# Mutating a minibinder against a DUF2867 domain-containing protein

A tyrosine on a helix of the target, a DUF2867 domain-containing protein, stood at the heart of the binding site, offering both an aromatic ring and a hydroxyl group. Around it ran a largely hydrophobic surface with arginines at its edges.

Target sequence: MAVEFPEGARLIRAALDRPDYQDAYAMELRPGMPRDPAAWTGVLRDAFPIAARRDGEVLMDVSTAGLDAWASIVVDDTYVILCSSVKTHAWRSRLYWGVVKRVHPFMARLMLARTHRNLDHAARKTG

Starting minibinder, 63 residues: MSEEELEELLEELMEEYMEEVLEELKEEGIDEDSPEYAKIIKEAADSLKILKVYIYFLKQSSN

In silico complex, binder last:
Amino acid sequence: MAVEFPEGARLIRAALDRPDYQDAYAMELRPGMPRDPAAWTGVLRDAFPIAARRDGEVLMDVSTAGLDAWASIVVDDTYVILCSSVKTHAWRSRLYWGVVKRVHPFMARLMLARTHRNLDHAARKTG
Amino acid sequence: MSEEELEELLEELMEEYMEEVLEELKEEGIDEDSPEYAKIIKEAADSLKILKVYIYFLKQSSN
């Protein structure tokens, strides 16, 4: 479900002032799922450094040359939310983001949904 | 769209991006033997990291 940036998206708001693009996708938490945002990072943590953590949010630096890009995972009592924030500084980074943007919303939803499914299965096995 | 079709699209997008970078270098007249050319190609290739992560994610699900 596409949503506005949640109130708990504090780290990602502080990381990038006046982004050119932002989105957020939410899924409802199910019984037994982890409340630690870091449990939701999946493969992103393997490739991208965690830049900051707070209660209820983890922030990852996904930047490349000329492209400031950030992702965060926010977990509250009801939802897990994957947030993205992007700002381009050069024409080649605008070109690159133009390419990535064509698939990013689809990939962000798919990554969140699969992580949700995997963590739901794990919760059922231990419950 | 199937996950196989998405993986193919991601690979095509990576190729398209690199081709567009090469075309721009030709239009700007940057010498293929120059350090500037090499730096731009390296930066462009390094920028593909996000797309490579997406492909890695999709391949994990096929195991």

All structures and outcomes here were computed, and none has been tested in the laboratory.

Initially, binder helix 1 followed the target helix from W91 to R114, helix 2 reached target A65 and R92, and the next loop met the central tyrosine, target Y96. Helix 3 covered a patch including target F48, V100 and M107. Each mutant was made from the best design so far, called the incumbent, and all mutations were in the binder.

## 1. E3Y and E28R

The E3Y/E28R mutant scored above the starting design and became the incumbent. Early in helix 1, Y3 traded a salt bridge with target R114 for a hydrogen bond and lay against target L110. At the other end, R28 rested on target W91, whereas E28 had only grazed target R92. Tyrosine can cover hydrophobic surface and arginine can stack on an indole ring, so either mutation may have helped.

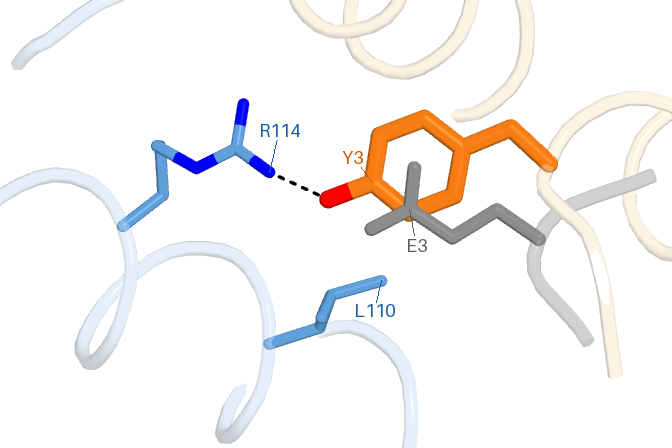
E3Y beside target L110 and R114, with the old side chain gray, the new one orange and target residues blue. Only one of the repeated predictions is pictured each time, with dashes for its possible hydrogen bonds; the discussion ignores those that don't recur across predictions.

## 2. Y3P and R28E

Combining Y3P with R28E gave a mutant that scored below the incumbent. Proline gave up the contacts with target L110 and R114, glutamate scarcely reached target W91, and binder L25 and I40 also left that tryptophan. Losses at either end of helix 1 could have been responsible.

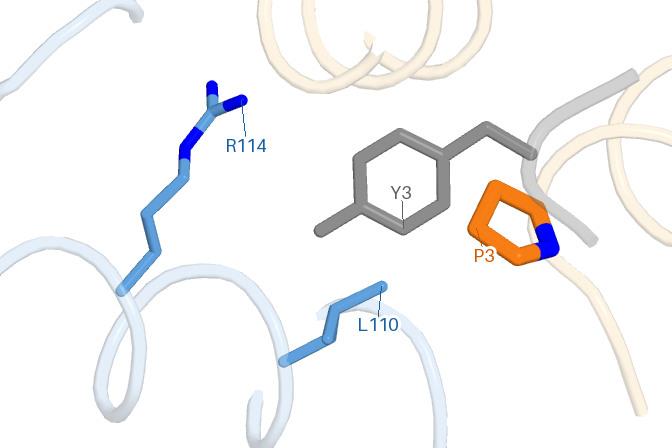
Y3P with target L110 and R114.

## 3. Y17A and Q60E

With Y17A and Q60E, the design scored below the incumbent. Y17, midway along helix 1, had lain against target L95 and Y96, whereas alanine only brushed target L95 and V99. Position 60 in helix 3 lost a marginal contact with target V43. The missing ring seemed the likelier cause, though it was not tested alone.

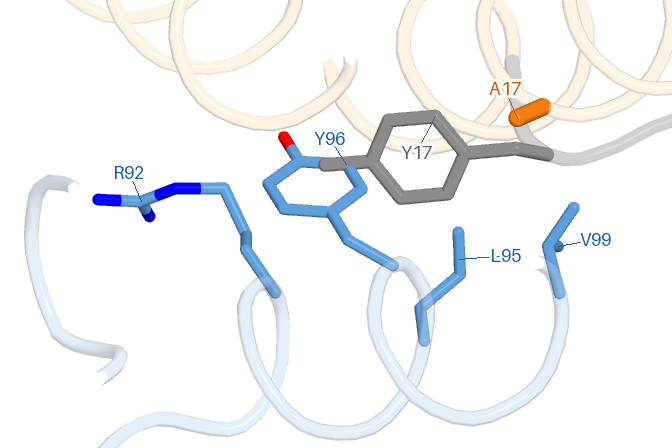
Y17A near target R92, L95, Y96 and V99.

## 4. R28E and L48F

The pair R28E and L48F scored far below the incumbent. Binder positions 25, 28 and 40 again lost their hold on target W91. In the binder's loop, F48 pressed against target Y96, which leucine had only skimmed. Because the earlier mutant containing R28E fell less far, the rigid phenyl ring may have added a penalty despite its closer contact.

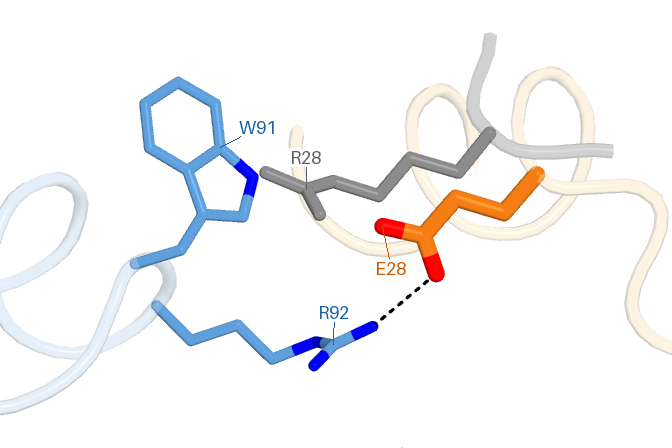
R28E with target W91 and R92.

## 5. E20F and R28Y

E20F together with R28Y scored far below the incumbent. In helix 1, E20 had been at the fringe of target L95 and V99, and R28 had covered target W91. The mutant could not be placed reliably on the target, so contacts could not explain the drop.

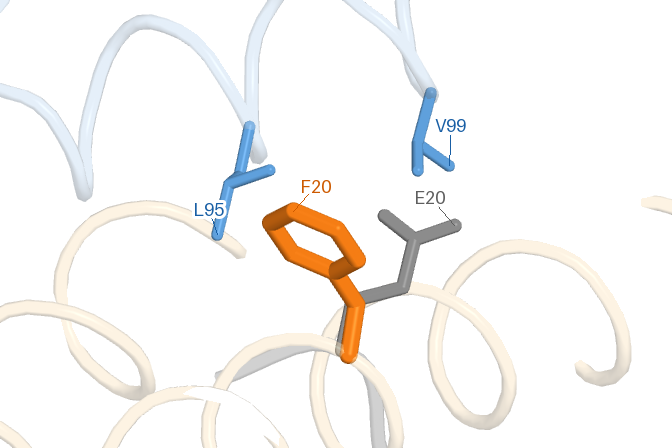
E20F, overlaid on the earlier design's pose, with target L95 and V99.

## 6. L6R and R28L

A mutant carrying L6R and R28L scored far below the incumbent. Its position on the target was uncertain. L6R put a charge where helix 1 had met target F106, and R28L removed one beside target W91; either might have been a poor match for its aromatic neighbor.

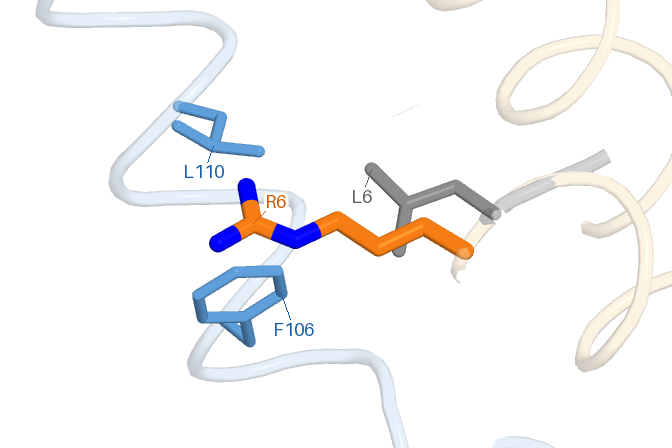
L6R near target F106 and L110.

## 7. Y17R and L58I

After Y17R and L58I, the design scored far below the incumbent. R17 still touched target Y96 and hydrogen-bonded to the backbone of target R92, but no longer covered target L95. I58 in helix 3 kept the contact with target M107. Binder I50 lost its backbone hydrogen bond to target Y96, and binder L25 and I40 left target W91, suggesting a wider disturbance.

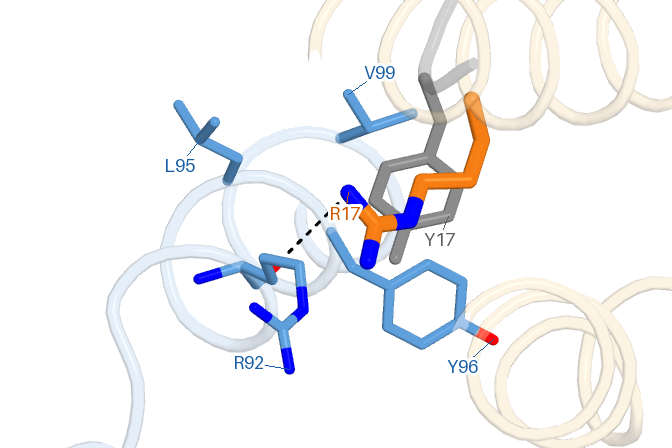
Y17R among target R92, L95, Y96 and V99.

## 8. A45I

A45I scored about level with the incumbent and was not kept. Neither side chain at this helix 2 position made lasting contact with the target, which probably explained the tolerance. Binder L51 lost a backbone hydrogen bond to target Y96 at no evident cost.

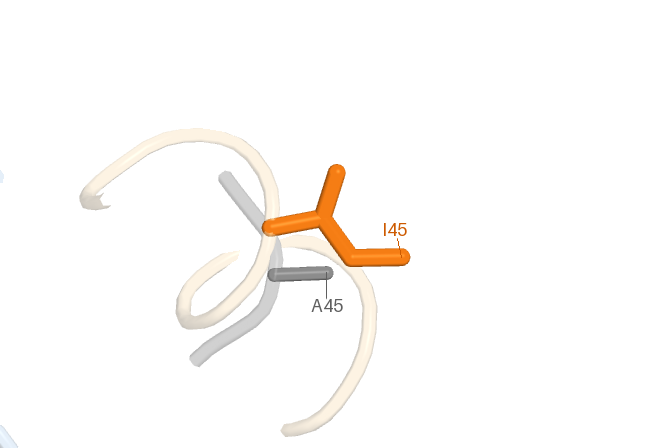
A45I, with no target residue close enough to draw.

## 9. L25V

The L25V mutant scored much like the incumbent, which stayed in place. The shorter valine in helix 1 hardly reached target W91, where leucine had made firm contact, and binder Y3 lost its hydrogen bond to target R114. Neither interaction appeared essential.

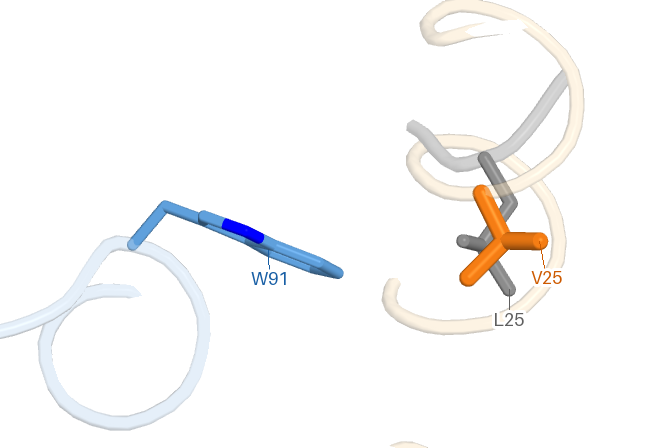
L25V beside target W91.

## 10. K49P and S61Q

K49P and S61Q jointly scored above the incumbent, and both were carried forward. At the start of helix 3, lysine had touched target F48; proline also reached target T64 and Y96. Nearby, binder L48 settled against target Y96, and binder I50 against target V62 and V100. Q61 hydrogen-bonded to target R114, though without serine's additional backbone bond. Proline suits the first turn of a helix and may have seated this segment better, but its effect was not isolated.

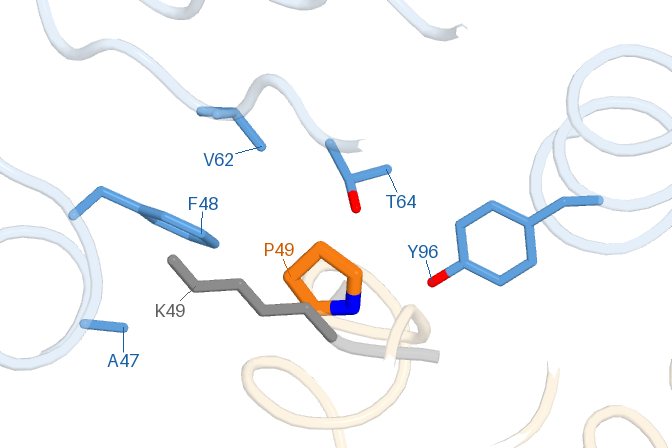
K49P with target A47, F48, V62, T64 and Y96.

## 11. L10S and E16D

The combination of L10S and E16D scored far below the incumbent. In helix 1, L10 had rested on target V103, and E16 had formed a salt bridge with target R102. No dependable arrangement emerged for the mutant. Serine removed hydrophobic bulk and aspartate shortened the acid's reach, both plausible liabilities.

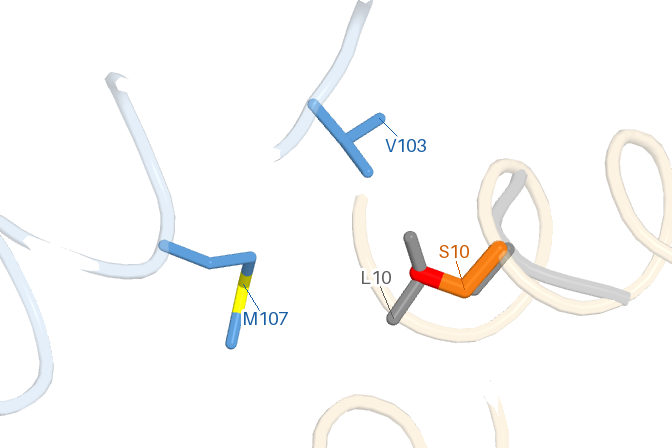
L10S near target V103 and M107.

## 12. E20L

On its own, E20L scored above the incumbent and was retained. Both side chains lay against target L95, so no new contact accounted for the gain. Leucine was presumably a better partner for that nonpolar residue than a charged glutamate. The earlier phenylalanine here had come with R28Y, leaving open whether larger hydrophobic groups would serve.

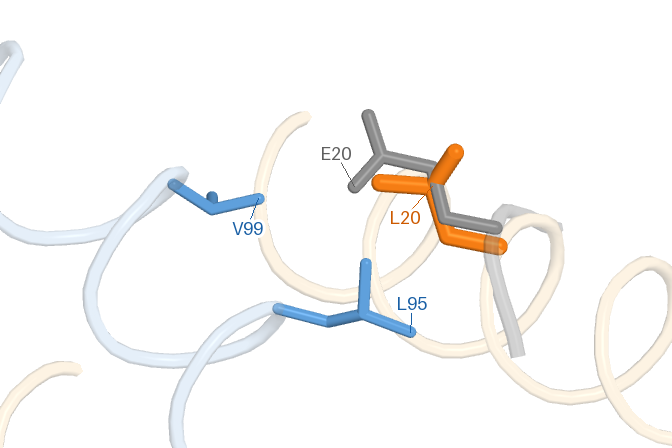
E20L with target L95 and V99.

## 13. L48M

The single mutant L48M scored above the incumbent and replaced it. Like leucine, methionine in the loop lay against target Y96 and hydrogen-bonded to it through the backbone. Binder Y17 also gained a hydrogen bond to the backbone of target R92. A flexible, unbranched chain may have fitted here more easily than leucine or phenylalanine.

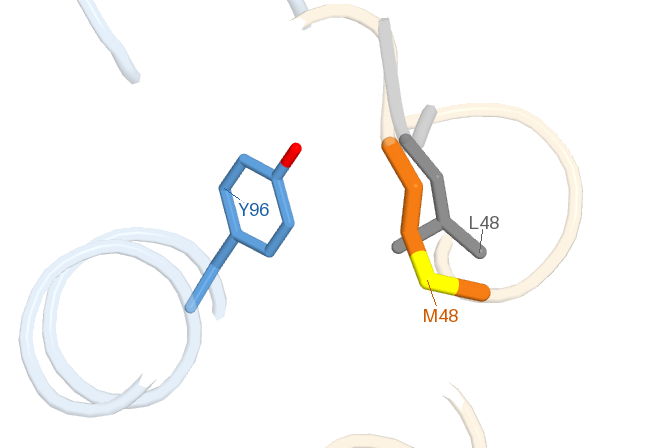
L48M beside target Y96.

## 14. I40V and Y56R

I40V with Y56R scored on a par with the incumbent, and neither was adopted. V40 in helix 2 preserved the contacts with target W91 and R92. R56 in helix 3 stayed on target V43 but lost tyrosine's contact and hydrogen bond with target D46, despite the complementary charge. New contacts from binder V53 and Q60 to target V43 may have compensated.

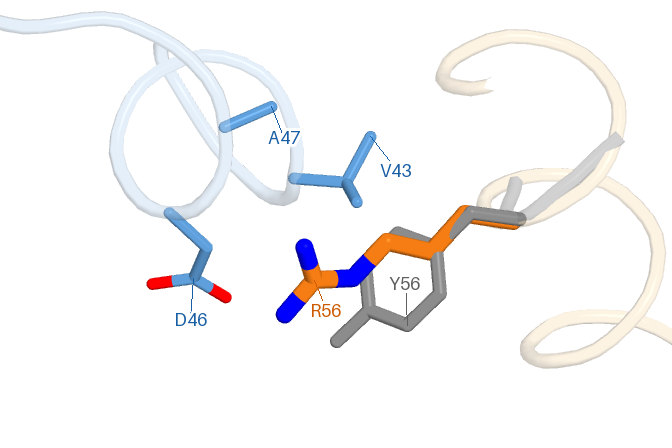
Y56R near target V43, D46 and A47.

## 15. L10A

L10A alone scored below the incumbent. Leucine had spanned target V103 and M107, while alanine made no persistent contact, and helix 3 lost contacts with target L44 and W97. Position 10 therefore appeared to need hydrophobic bulk, consistent with the earlier serine mutant.

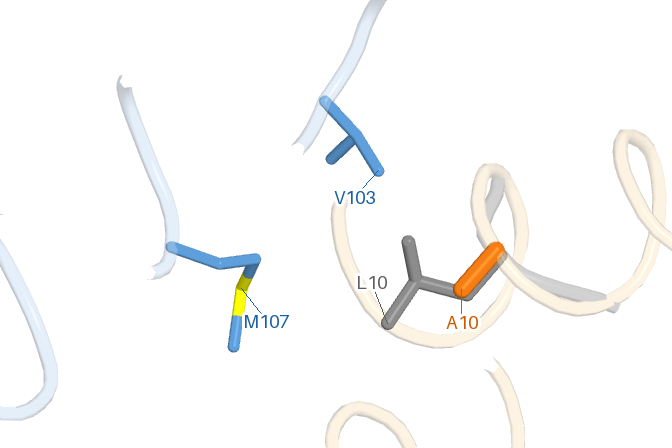
L10A with target V103 and M107.

## 16. Y3F and L58A

The Y3F/L58A mutant scored about the same as the incumbent and was set aside. The ring at position 3 shifted from target L110 to R114, and A58 lost leucine's contact with target M107. Binder L6 picked up that methionine, perhaps making up the loss.

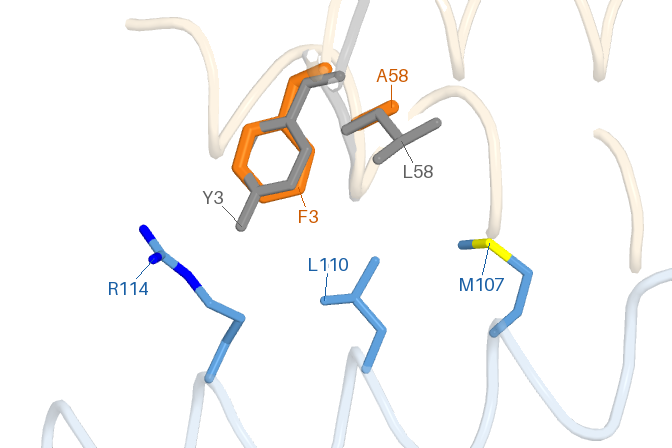
Y3F and L58A with target M107, L110 and R114.

## 17. L25Y and E43M

Introduced together, L25Y and E43M scored below the incumbent. Y25 remained on target W91 and added a hydrogen bond to target R92. M43 in helix 2 touched that arginine but gave up glutamate's salt bridge to it and the contact with target A65. Binder Y17, L20 and V21 also lost interactions. Either the missing charge or crowding by tyrosine could have been the cause.

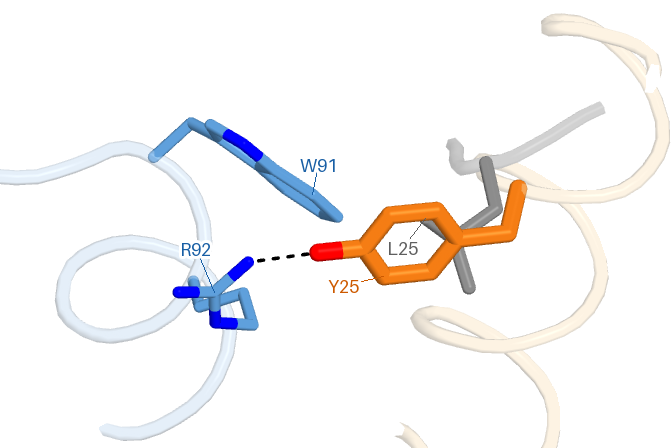
L25Y beside target W91 and R92.

## 18. Y17W and S47H

With Y17W and S47H, the mutant scored far below the incumbent. W17 contacted target R92, L95 and Y96 but lacked tyrosine's hydrogen bond to the target backbone. In the loop, H47 only grazed target T64, where serine had rested. Binder L20, V21 and E43 lost contacts too, suggesting that one or both larger side chains displaced their neighbors.

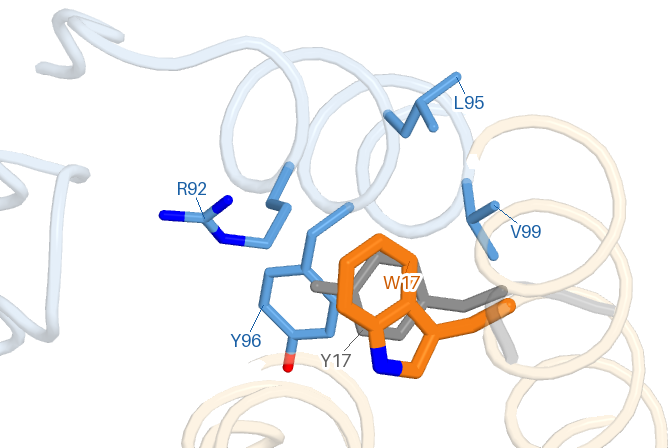
Y17W among target R92, L95, Y96 and V99.

## What the predictions favored

The best design was mutant 13, which carried E3Y, E20L, E28R, L48M, K49P and S61Q. It scored far above the start, and its interface was predicted with confidence.

Final sequence: MSYEELEELLEELMEEYMELVLEELKERGIDEDSPEYAKIIKEAADSMPILKVYIYFLKQQSN

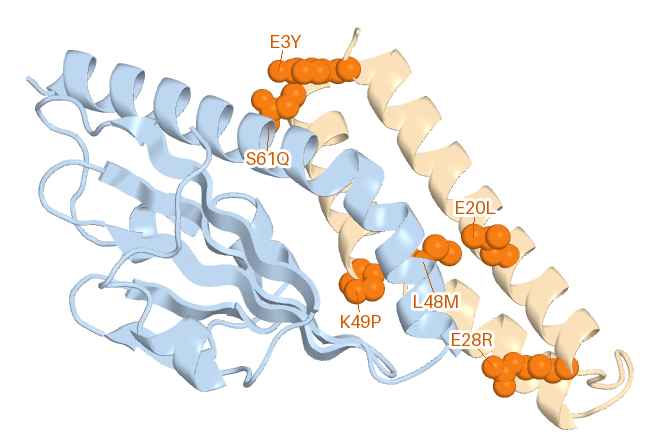
The final complex, with the target pale blue, the binder pale orange and side chains that differ from the start as orange spheres.

The predictions favored enclosing target Y96 with binder Y17, M48, P49, I50 and L51, through nonpolar contacts and backbone hydrogen bonds. They also favored leucines at binder positions 10 and 20, facing target V103/M107 and L95 respectively. Single mutations supported L10, L20 and M48 directly, whereas support for Y17, P49 and an aromatic residue at position 3 came from paired changes. Binder V53, Y54 and F57 covered the adjoining hydrophobic patch but, like I50 and L51, were never varied.

At the edges, the favored design set binder R28 on target W91, paired binder E16 and E43 with target R102 and R92, and offered binder Q61 to target R114. Binder positions 25, 40, 45, 56 and 58 each tolerated a substitution.

The predictions argued against shrinking binder L10. Less directly, they argued against replacing binder Y17 or R28, putting a charge at position 6, altering those salt bridges, or introducing rings at positions 25, 47 and 48.